# Shaping a nanobody against a NIPSNAP protein

The site posed a mixed chemical problem. Aromatic side chains, which favor nonpolar cover, lay beside acidic ones, which are costly to take out of water without a polar partner. A binder had to accommodate both across a helical face, a strand and the adjoining loops.

The target was a NIPSNAP protein from Micromonospora purpureochromogenes, possibly a single domain of it: MTPGPVDYRARYMDDCWTHEASVLTGRPQLDGVRMLWCQEFYDGPLDGLAEWRGGEHWYVAVGPVWAERPRRYALHQLTPAQAAAAWQRHHLLDGYQRAAQAGADVAEQWDRAWAERPDHRGAPILGWFTD

The starting binder was a nanobody of 124 residues: QVQLVESGGGLVQPGGSLRLSCAASGFILSLQLMGWFRQDPGKEREFVAALSRGGGYTAYADSVKGRFTISRDNAKNTLYLQMNNPKPEDTAVYYCARSLGMGSIRDISNYHYWGQGTQVTVSS

Backbone model:
Amino acid sequence: MTPGPVDYRARYMDDCWTHEASVLTGRPQLDGVRMLWCQEFYDGPLDGLAEWRGGEHWYVAVGPVWAERPRRYALHQLTPAQAAAAWQRHHLLDGYQRAAQAGADVAEQWDRAWAERPDHRGAPILGWFTD
Amino acid sequence: QVQLVESGGGLVQPGGSLRLSCAASGFILSLQLMGWFRQDPGKEREFVAALSRGGGYTAYADSVKGRFTISRDNAKNTLYLQMNNPKPEDTAVYYCARSLGMGSIRDISNYHYWGQGTQVTVSS
Repeated sequence: MTPGPVDYRARYMDDCWTHEASVLTGRPQLDGVRMLWCQEFYDGPLDGLAEWRGGEHWYVAVGPVWAERPRRYALHQLTPAQAAAAWQRHHLLDGYQRAAQAGADVAEQWDRAWAERPDHRGAPILGWFTD
Repeated sequence: QVQLVESGGGLVQPGGSLRLSCAASGFILSLQLMGWFRQDPGKEREFVAALSRGGGYTAYADSVKGRFTISRDNAKNTLYLQMNNPKPEDTAVYYCARSLGMGSIRDISNYHYWGQGTQVTVSS
């Protein structure tokens, strides 16, 4: 029996967008996944964009992420349009971060952009990998 | 406008305790990655502790694990650092910080908003 379902789409403001280990049940372990960048990083990447077999897809850490090394990740399928949007959002947030480092007050703009980030955990899972 | 104001610093004896506070305004603290850093005169600031967005993950420098606890009170929009069993080497100015970045929660370059600091002195 898996633990009761967690509606991670409704938990947008939760601590971090990770998975329970049960989401990997029956899923293949993938070879050759290359992480491109991360969105959140807590002693290692938690989520972000990865390349696999010529496509760009969204990875999400599978918990308990703080107790297990190497960390496991679910790879969620993105369409090419979703991957392009993920790149655009990554560059937008990085731009705000650099502006803040240069002394600009962009906290409200950053907060809005962050709150509007898509939750890809509902997308189909291609499989899992370790870092 | 983002503001962070530390308080609660002072003189403490080894083996005692002290709680630092960081009052936040201009943002909702519980939605942010927050940290504590400290600095000796003439040295770079060093990581002490961090609390993830939503509060489910905490990280500590090895030198303070088991003695310091990071926490928050969402109703007061305030971050805390509980310092138990402080040692003379914990003497420093302590800073509260907010991250805007996407990167390591231990990395000072990932923190973009800082308070003025509060002095903690642990008597020998």

All structures and outcomes here were computed, and none was measured at the bench. Numbering ran sequentially along each chain, without an antibody scheme. Each trial mutated the baseline, meaning the best design up to that point, and was compared with it.

## Contacts across the three CDRs

Trial 1 was F27Y, in CDR1. Taken alone, this variant was predicted to bind the target about as tightly as the baseline. F27 had only grazed target D111, and the tyrosine did little more, brushing A107 and D111. Elsewhere, binder Y113 gained a hydrogen bond to the backbone of target V106. The added hydroxyl found no partner on the target, which may explain the lack of benefit, and F27 was retained.

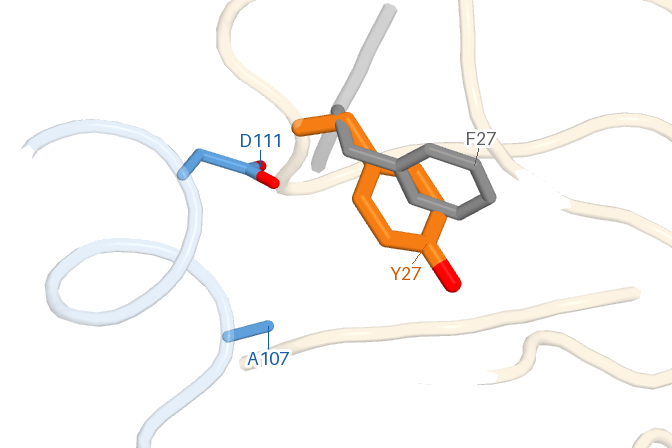
F27Y beside target A107 and D111, with the old side chain in gray, the new one in orange and target residues in blue. The close-ups each come from a single predicted structure, whose polar contacts are dashed; the description keeps to bonds found in a majority of the models.

Trial 2 was S52A, in CDR2. With it, the binder appeared to bind just as tightly in the model. Serine and alanine both packed against target Y42, so the serine hydroxyl was probably dispensable for that contact. The baseline did not change.

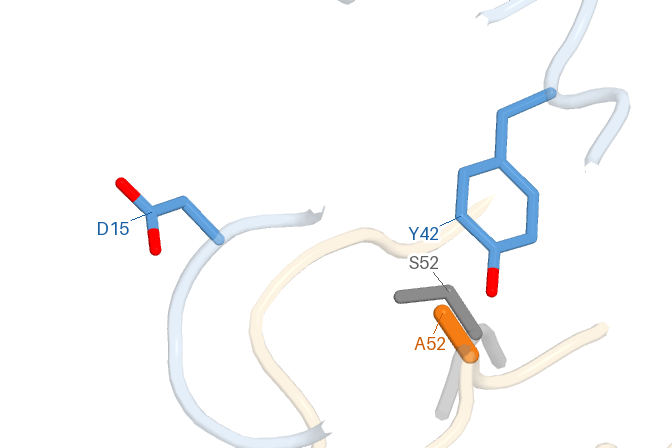
S52A with target D15 and Y42.

In trial 3, predicted binding under the CDR3 mutation H112S was preserved. The histidine had rested on Q97, A100 and Q101 of a target helix, whereas the smaller serine reached only A100. Binder R106 also stopped packing on target D43. In exchange, binder L100 and M102 picked up target A107 and D94, respectively, and binder N110 hydrogen-bonded to Q97. These gains may have offset the losses, and H112 stayed.

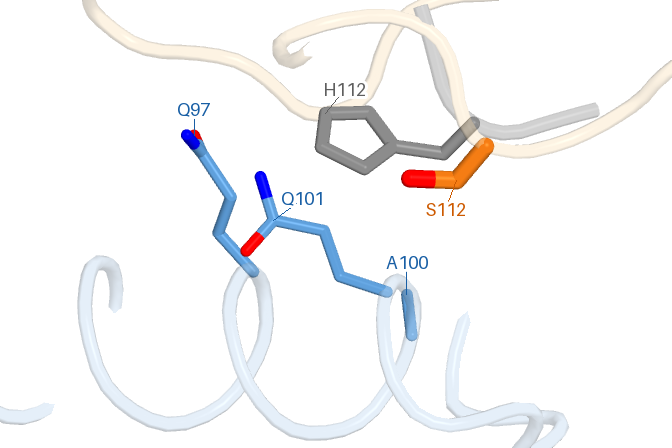
H112S with target Q97, A100 and Q101.

## CDR3 against the helical face and the Y42 loop

Trial 4 was R98D, which by the calculation compromised binding severely. Binder R98 had formed a salt bridge with target D111. The aspartate variant could not be placed reliably on the target, so its contacts could not be read. A short acid would be expected both to lose the bridge and to repel D111. The mutation was dropped.

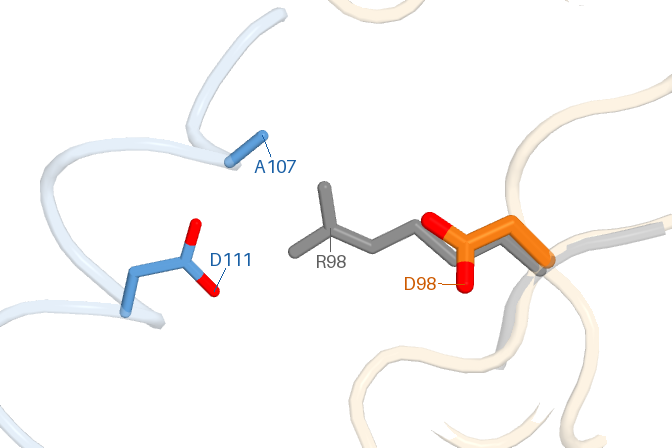
R98D laid onto the baseline pose, with target A107 and D111.

Trial 5 was Y113F, and the modelled variant may well have bound as tightly as the baseline. Binder Y113 had packed on target A107 and hydrogen-bonded to its backbone. Phenylalanine kept the packing and gave up the bond at no evident cost, suggesting that the ring mattered more than the hydroxyl. The starting design remained the baseline.

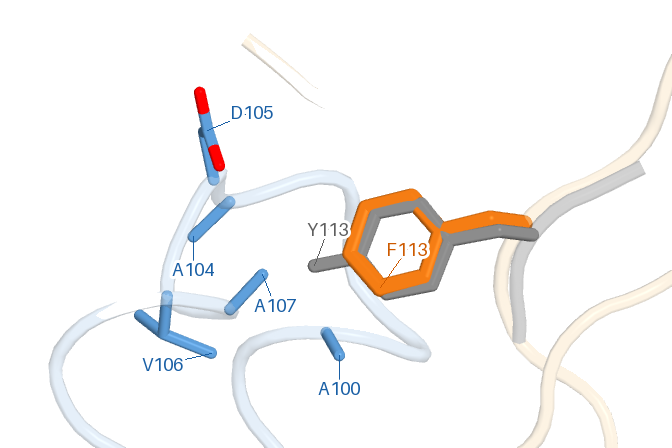
Y113F with target A100, A104, D105, V106 and A107.

With I105N, in trial 6, the binder was predicted to hold the target more tightly. The isoleucine had simply packed on target Y42. Asparagine kept that contact and added hydrogen bonds to both the backbone and the side chain of target D43. The backbones of binder A50, L51 and S52 also gained hydrogen bonds to Y42, while binder R106 lost its packing on D43.

An amide of similar size probably suited this spot because it could lie against the ring while satisfying polar groups that a hydrocarbon could not. I105N entered the baseline.

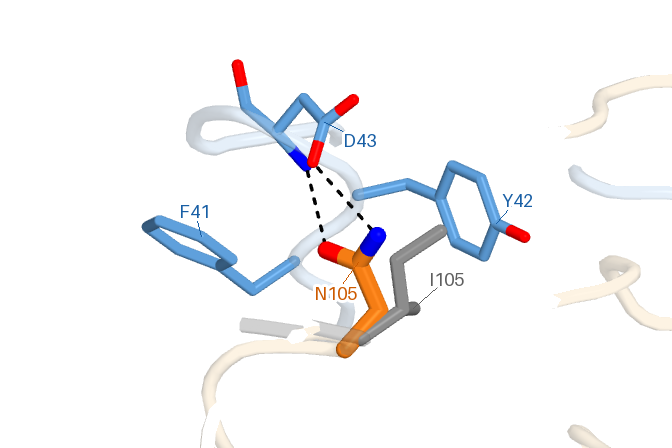
I105N with target F41, Y42 and D43.

Trial 7 was R98V, under which computed binding was heavily impaired. The arginine's salt bridge to target D111 was again removed, and no dependable binding geometry emerged. Because valine is uncharged, repulsion alone could not account for both this result and that of R98D. Loss of the long, positive side chain was the likelier common cause, and R98 was kept.

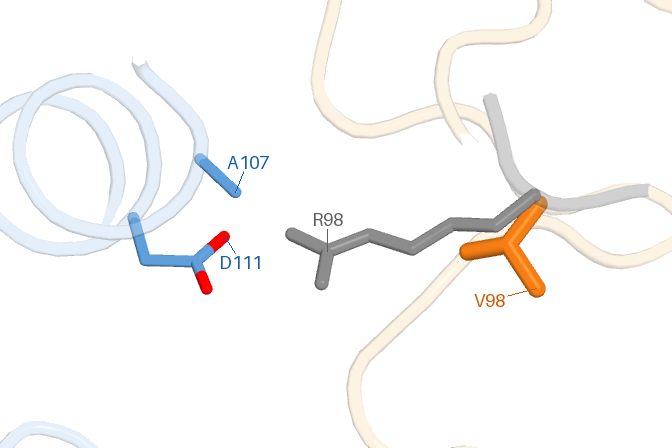
R98V laid onto the baseline pose, with target A107 and D111.

Trial 8 was Y113W, which appeared to boost binding in the model. Like phenylalanine, tryptophan packed on target A107 without the tyrosine's hydrogen bond to that backbone. Contacts also changed in the binder's CDR2 region. Y57 gained packing on target V65 and lost a hydrogen bond to D43. A59 packed on target Y42 and bonded to it through its backbone, while L51 and S52 lost their backbone bonds to it.

The larger ring may have covered the surface around A107 better than either smaller aromatic, although the contacts did not separate this from the more distant changes. Y113W joined I105N in the baseline.

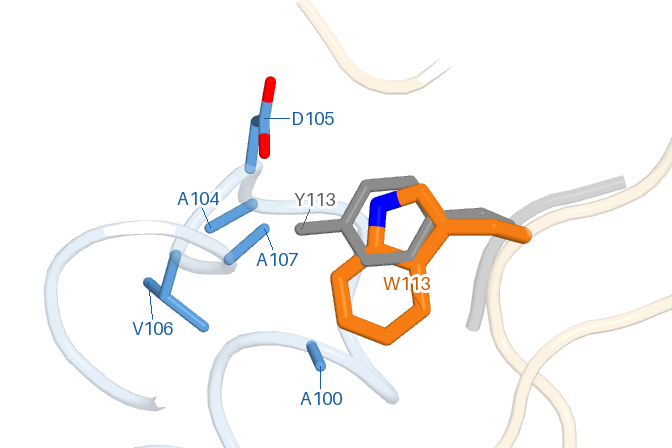
Y113W with target A100, A104, D105, V106 and A107.

## Around the target's strand and tryptophan-bearing helix

Trial 9 was R53K, in CDR2. Taken alone, the variant was expected to bind less tightly than the baseline. Binder R53 had made a salt bridge with target E40 and packed on W110 and W114. Lysine merely skimmed those residues, along with D15 and C16, and packing gained between binder L31 and target M13 did not make up the difference.

Positive charge alone was apparently insufficient. Arginine's longer reach and flat guanidinium group probably let it pair with an acid while lying against aromatic rings. R53 was retained.

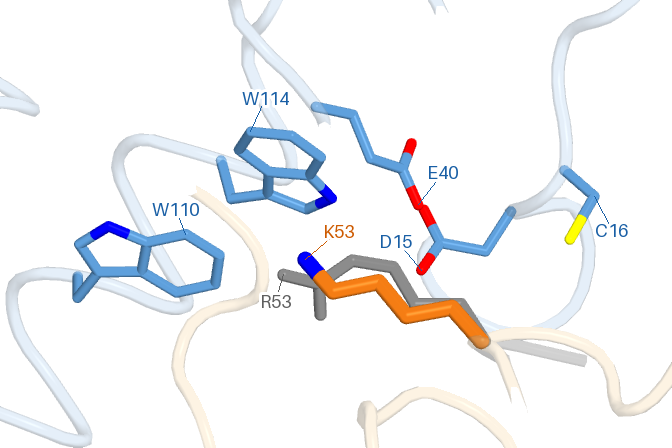
R53K with target D15, C16, E40, W110 and W114.

With R98G, in trial 10, the modelled binder appeared to bind far less tightly. Glycine made no lasting contact with the target in place of the salt bridge to D111, and the nanobody shifted position. Binder L31 came to pack on D111, and the backbone-to-backbone hydrogen bond between binder G101 and target F41 was lost. This suggested that R98 helped hold CDR3 in register, though glycine's flexibility could also have contributed. The variant was set aside.

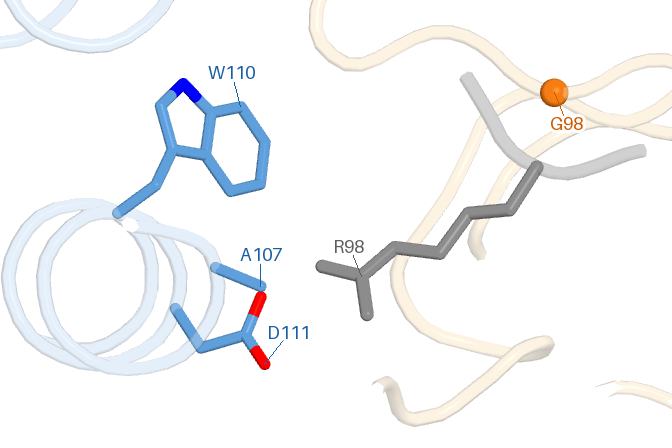
R98G with target A107, W110 and D111.

In trial 11, predicted binding under R98Y was also severely impaired. Tyrosine offered bulk and a hydrogen-bond donor but could not form a salt bridge with target D111, and the model settled on no trustworthy arrangement. Acidic, branched, minimal and aromatic replacements had now all fared alike, consistent with a need for positive charge reaching D111. The baseline kept its arginine.

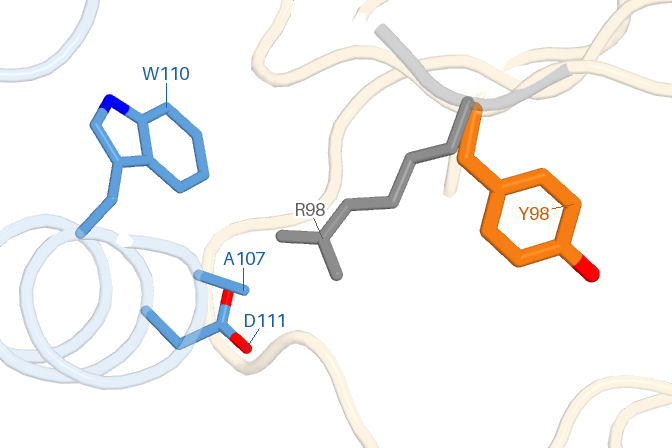
R98Y laid onto the baseline pose, with target A107, W110 and D111.

Trial 12 was G103K, in CDR3, and the calculation indicated a boost in binding. Glycine had made only glancing contact with target F41 and Q97. Lysine remained similarly peripheral, extending to Q101 as well. The contacts did not explain the gain, although extra positive charge near an acidic target or a less flexible loop might have helped. G103K was carried forward with I105N and Y113W.

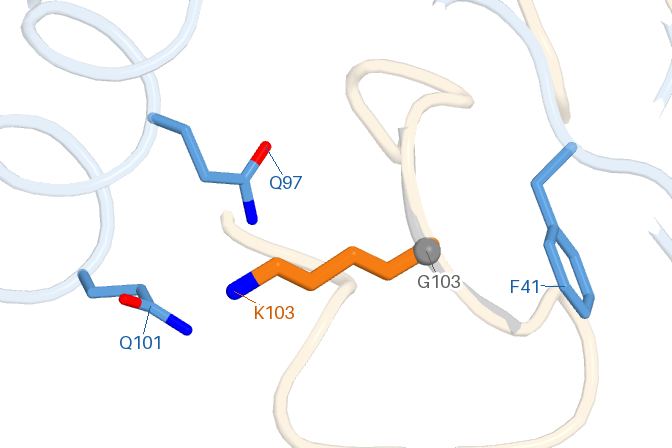
G103K with target F41, Q97 and Q101.

## CDR2 and CDR1 near target D15, Y42 and D111

Trial 13 was L51G. On its own, this variant may well have matched the baseline in predicted affinity. Both leucine and glycine had only marginal contact with target Y42. Binder S52 and the backbones of G56 and Y57 gained hydrogen bonds to target D15, with no net benefit. Removing the leucine may have carried an offsetting cost within the nanobody, and L51 stayed.

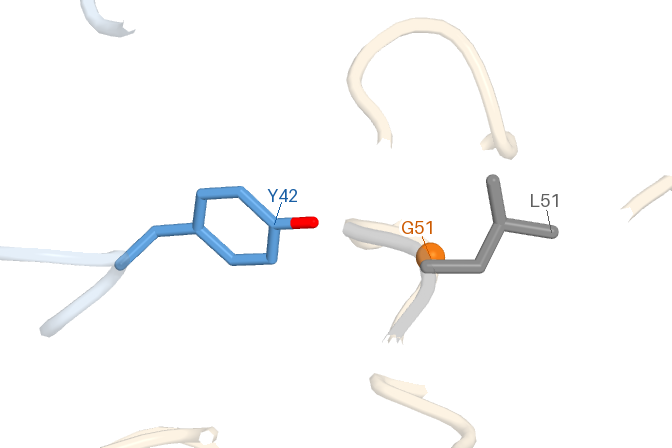
L51G with target Y42.

Trial 14 combined two mutations, F27T/T58G. With both, the binder appeared to bind more tightly in the model. Position 27 only brushed target D111 before and after, as position 58 did target Y42. The visible gain was a restored hydrogen bond from the backbone of binder S52 to Y42. A small adjustment of CDR2 was plausible, but neither mutation was tested alone, so neither could be credited. Both entered the baseline.

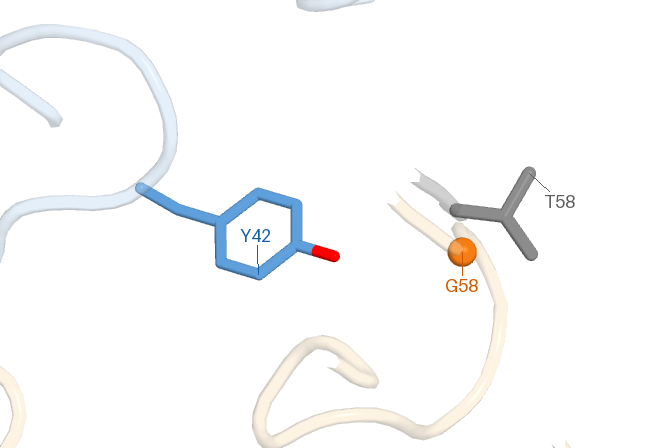
T58G with target Y42.

In trial 15, computed binding under G56R was preserved. Binder G56 had lightly touched target D15, while the arginine formed no persistent contact with the target. Placing a positive side chain near an acid apparently achieved little when the two did not pair. G56 was retained.

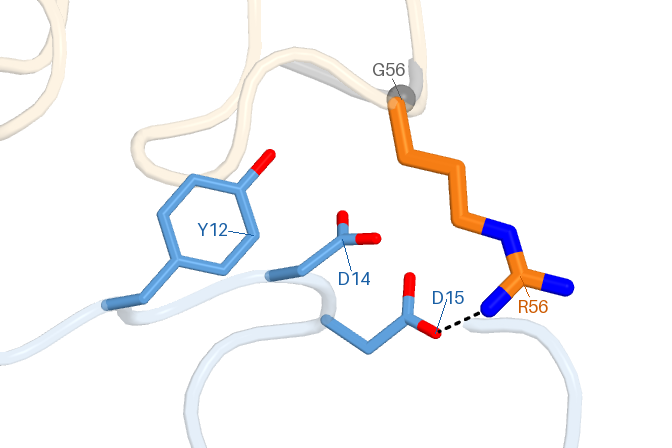
G56R with target Y12, D14 and D15.

## The assembled interface

The best design carried F27T/T58G/G103K/I105N/Y113W. It was predicted to bind far better than the starting nanobody, and its interface was modelled with confidence.

Its sequence was: QVQLVESGGGLVQPGGSLRLSCAASGTILSLQLMGWFRQDPGKEREFVAALSRGGGYGAYADSVKGRFTISRDNAKNTLYLQMNNPKPEDTAVYYCARSLGMKSNRDISNYHWWGQGTQVTVSS

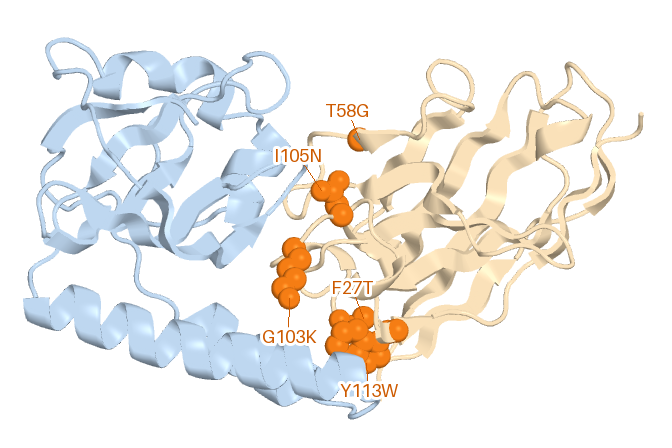
The final complex, with the target in pale blue, the binder in pale orange and side chains that differ from the start as orange spheres.

In this complex, binder K103 packed on target Q97, and binder W113 hydrogen-bonded to target D105 while resting on A107. Binder L100 and M102 covered target Q97 and W110, and binder R106 formed a salt bridge with D43. Target Y42 was enclosed by binder L33, S52, Y57, A59 and N105, with hydrogen bonds from the backbone in and around CDR2.

Overall, the predictions favored arginine at binder position 98, facing target D111, and at 53, pairing with E40 beside W114. They favored a small amide at 105, where Y42 and D43 offered packing and hydrogen bonds together, and a large aromatic at 113, over A107. Lysine at 103 and the pair T27/G58 were also preferred, for less certain reasons. Positions 51, 52, 56 and 112 tolerated the substitutions tried without gaining from them. The predictions argued against removing the positive charge at 98, treating lysine as equivalent to arginine at 53, or assuming that any added charge or hydrogen bond would strengthen binding.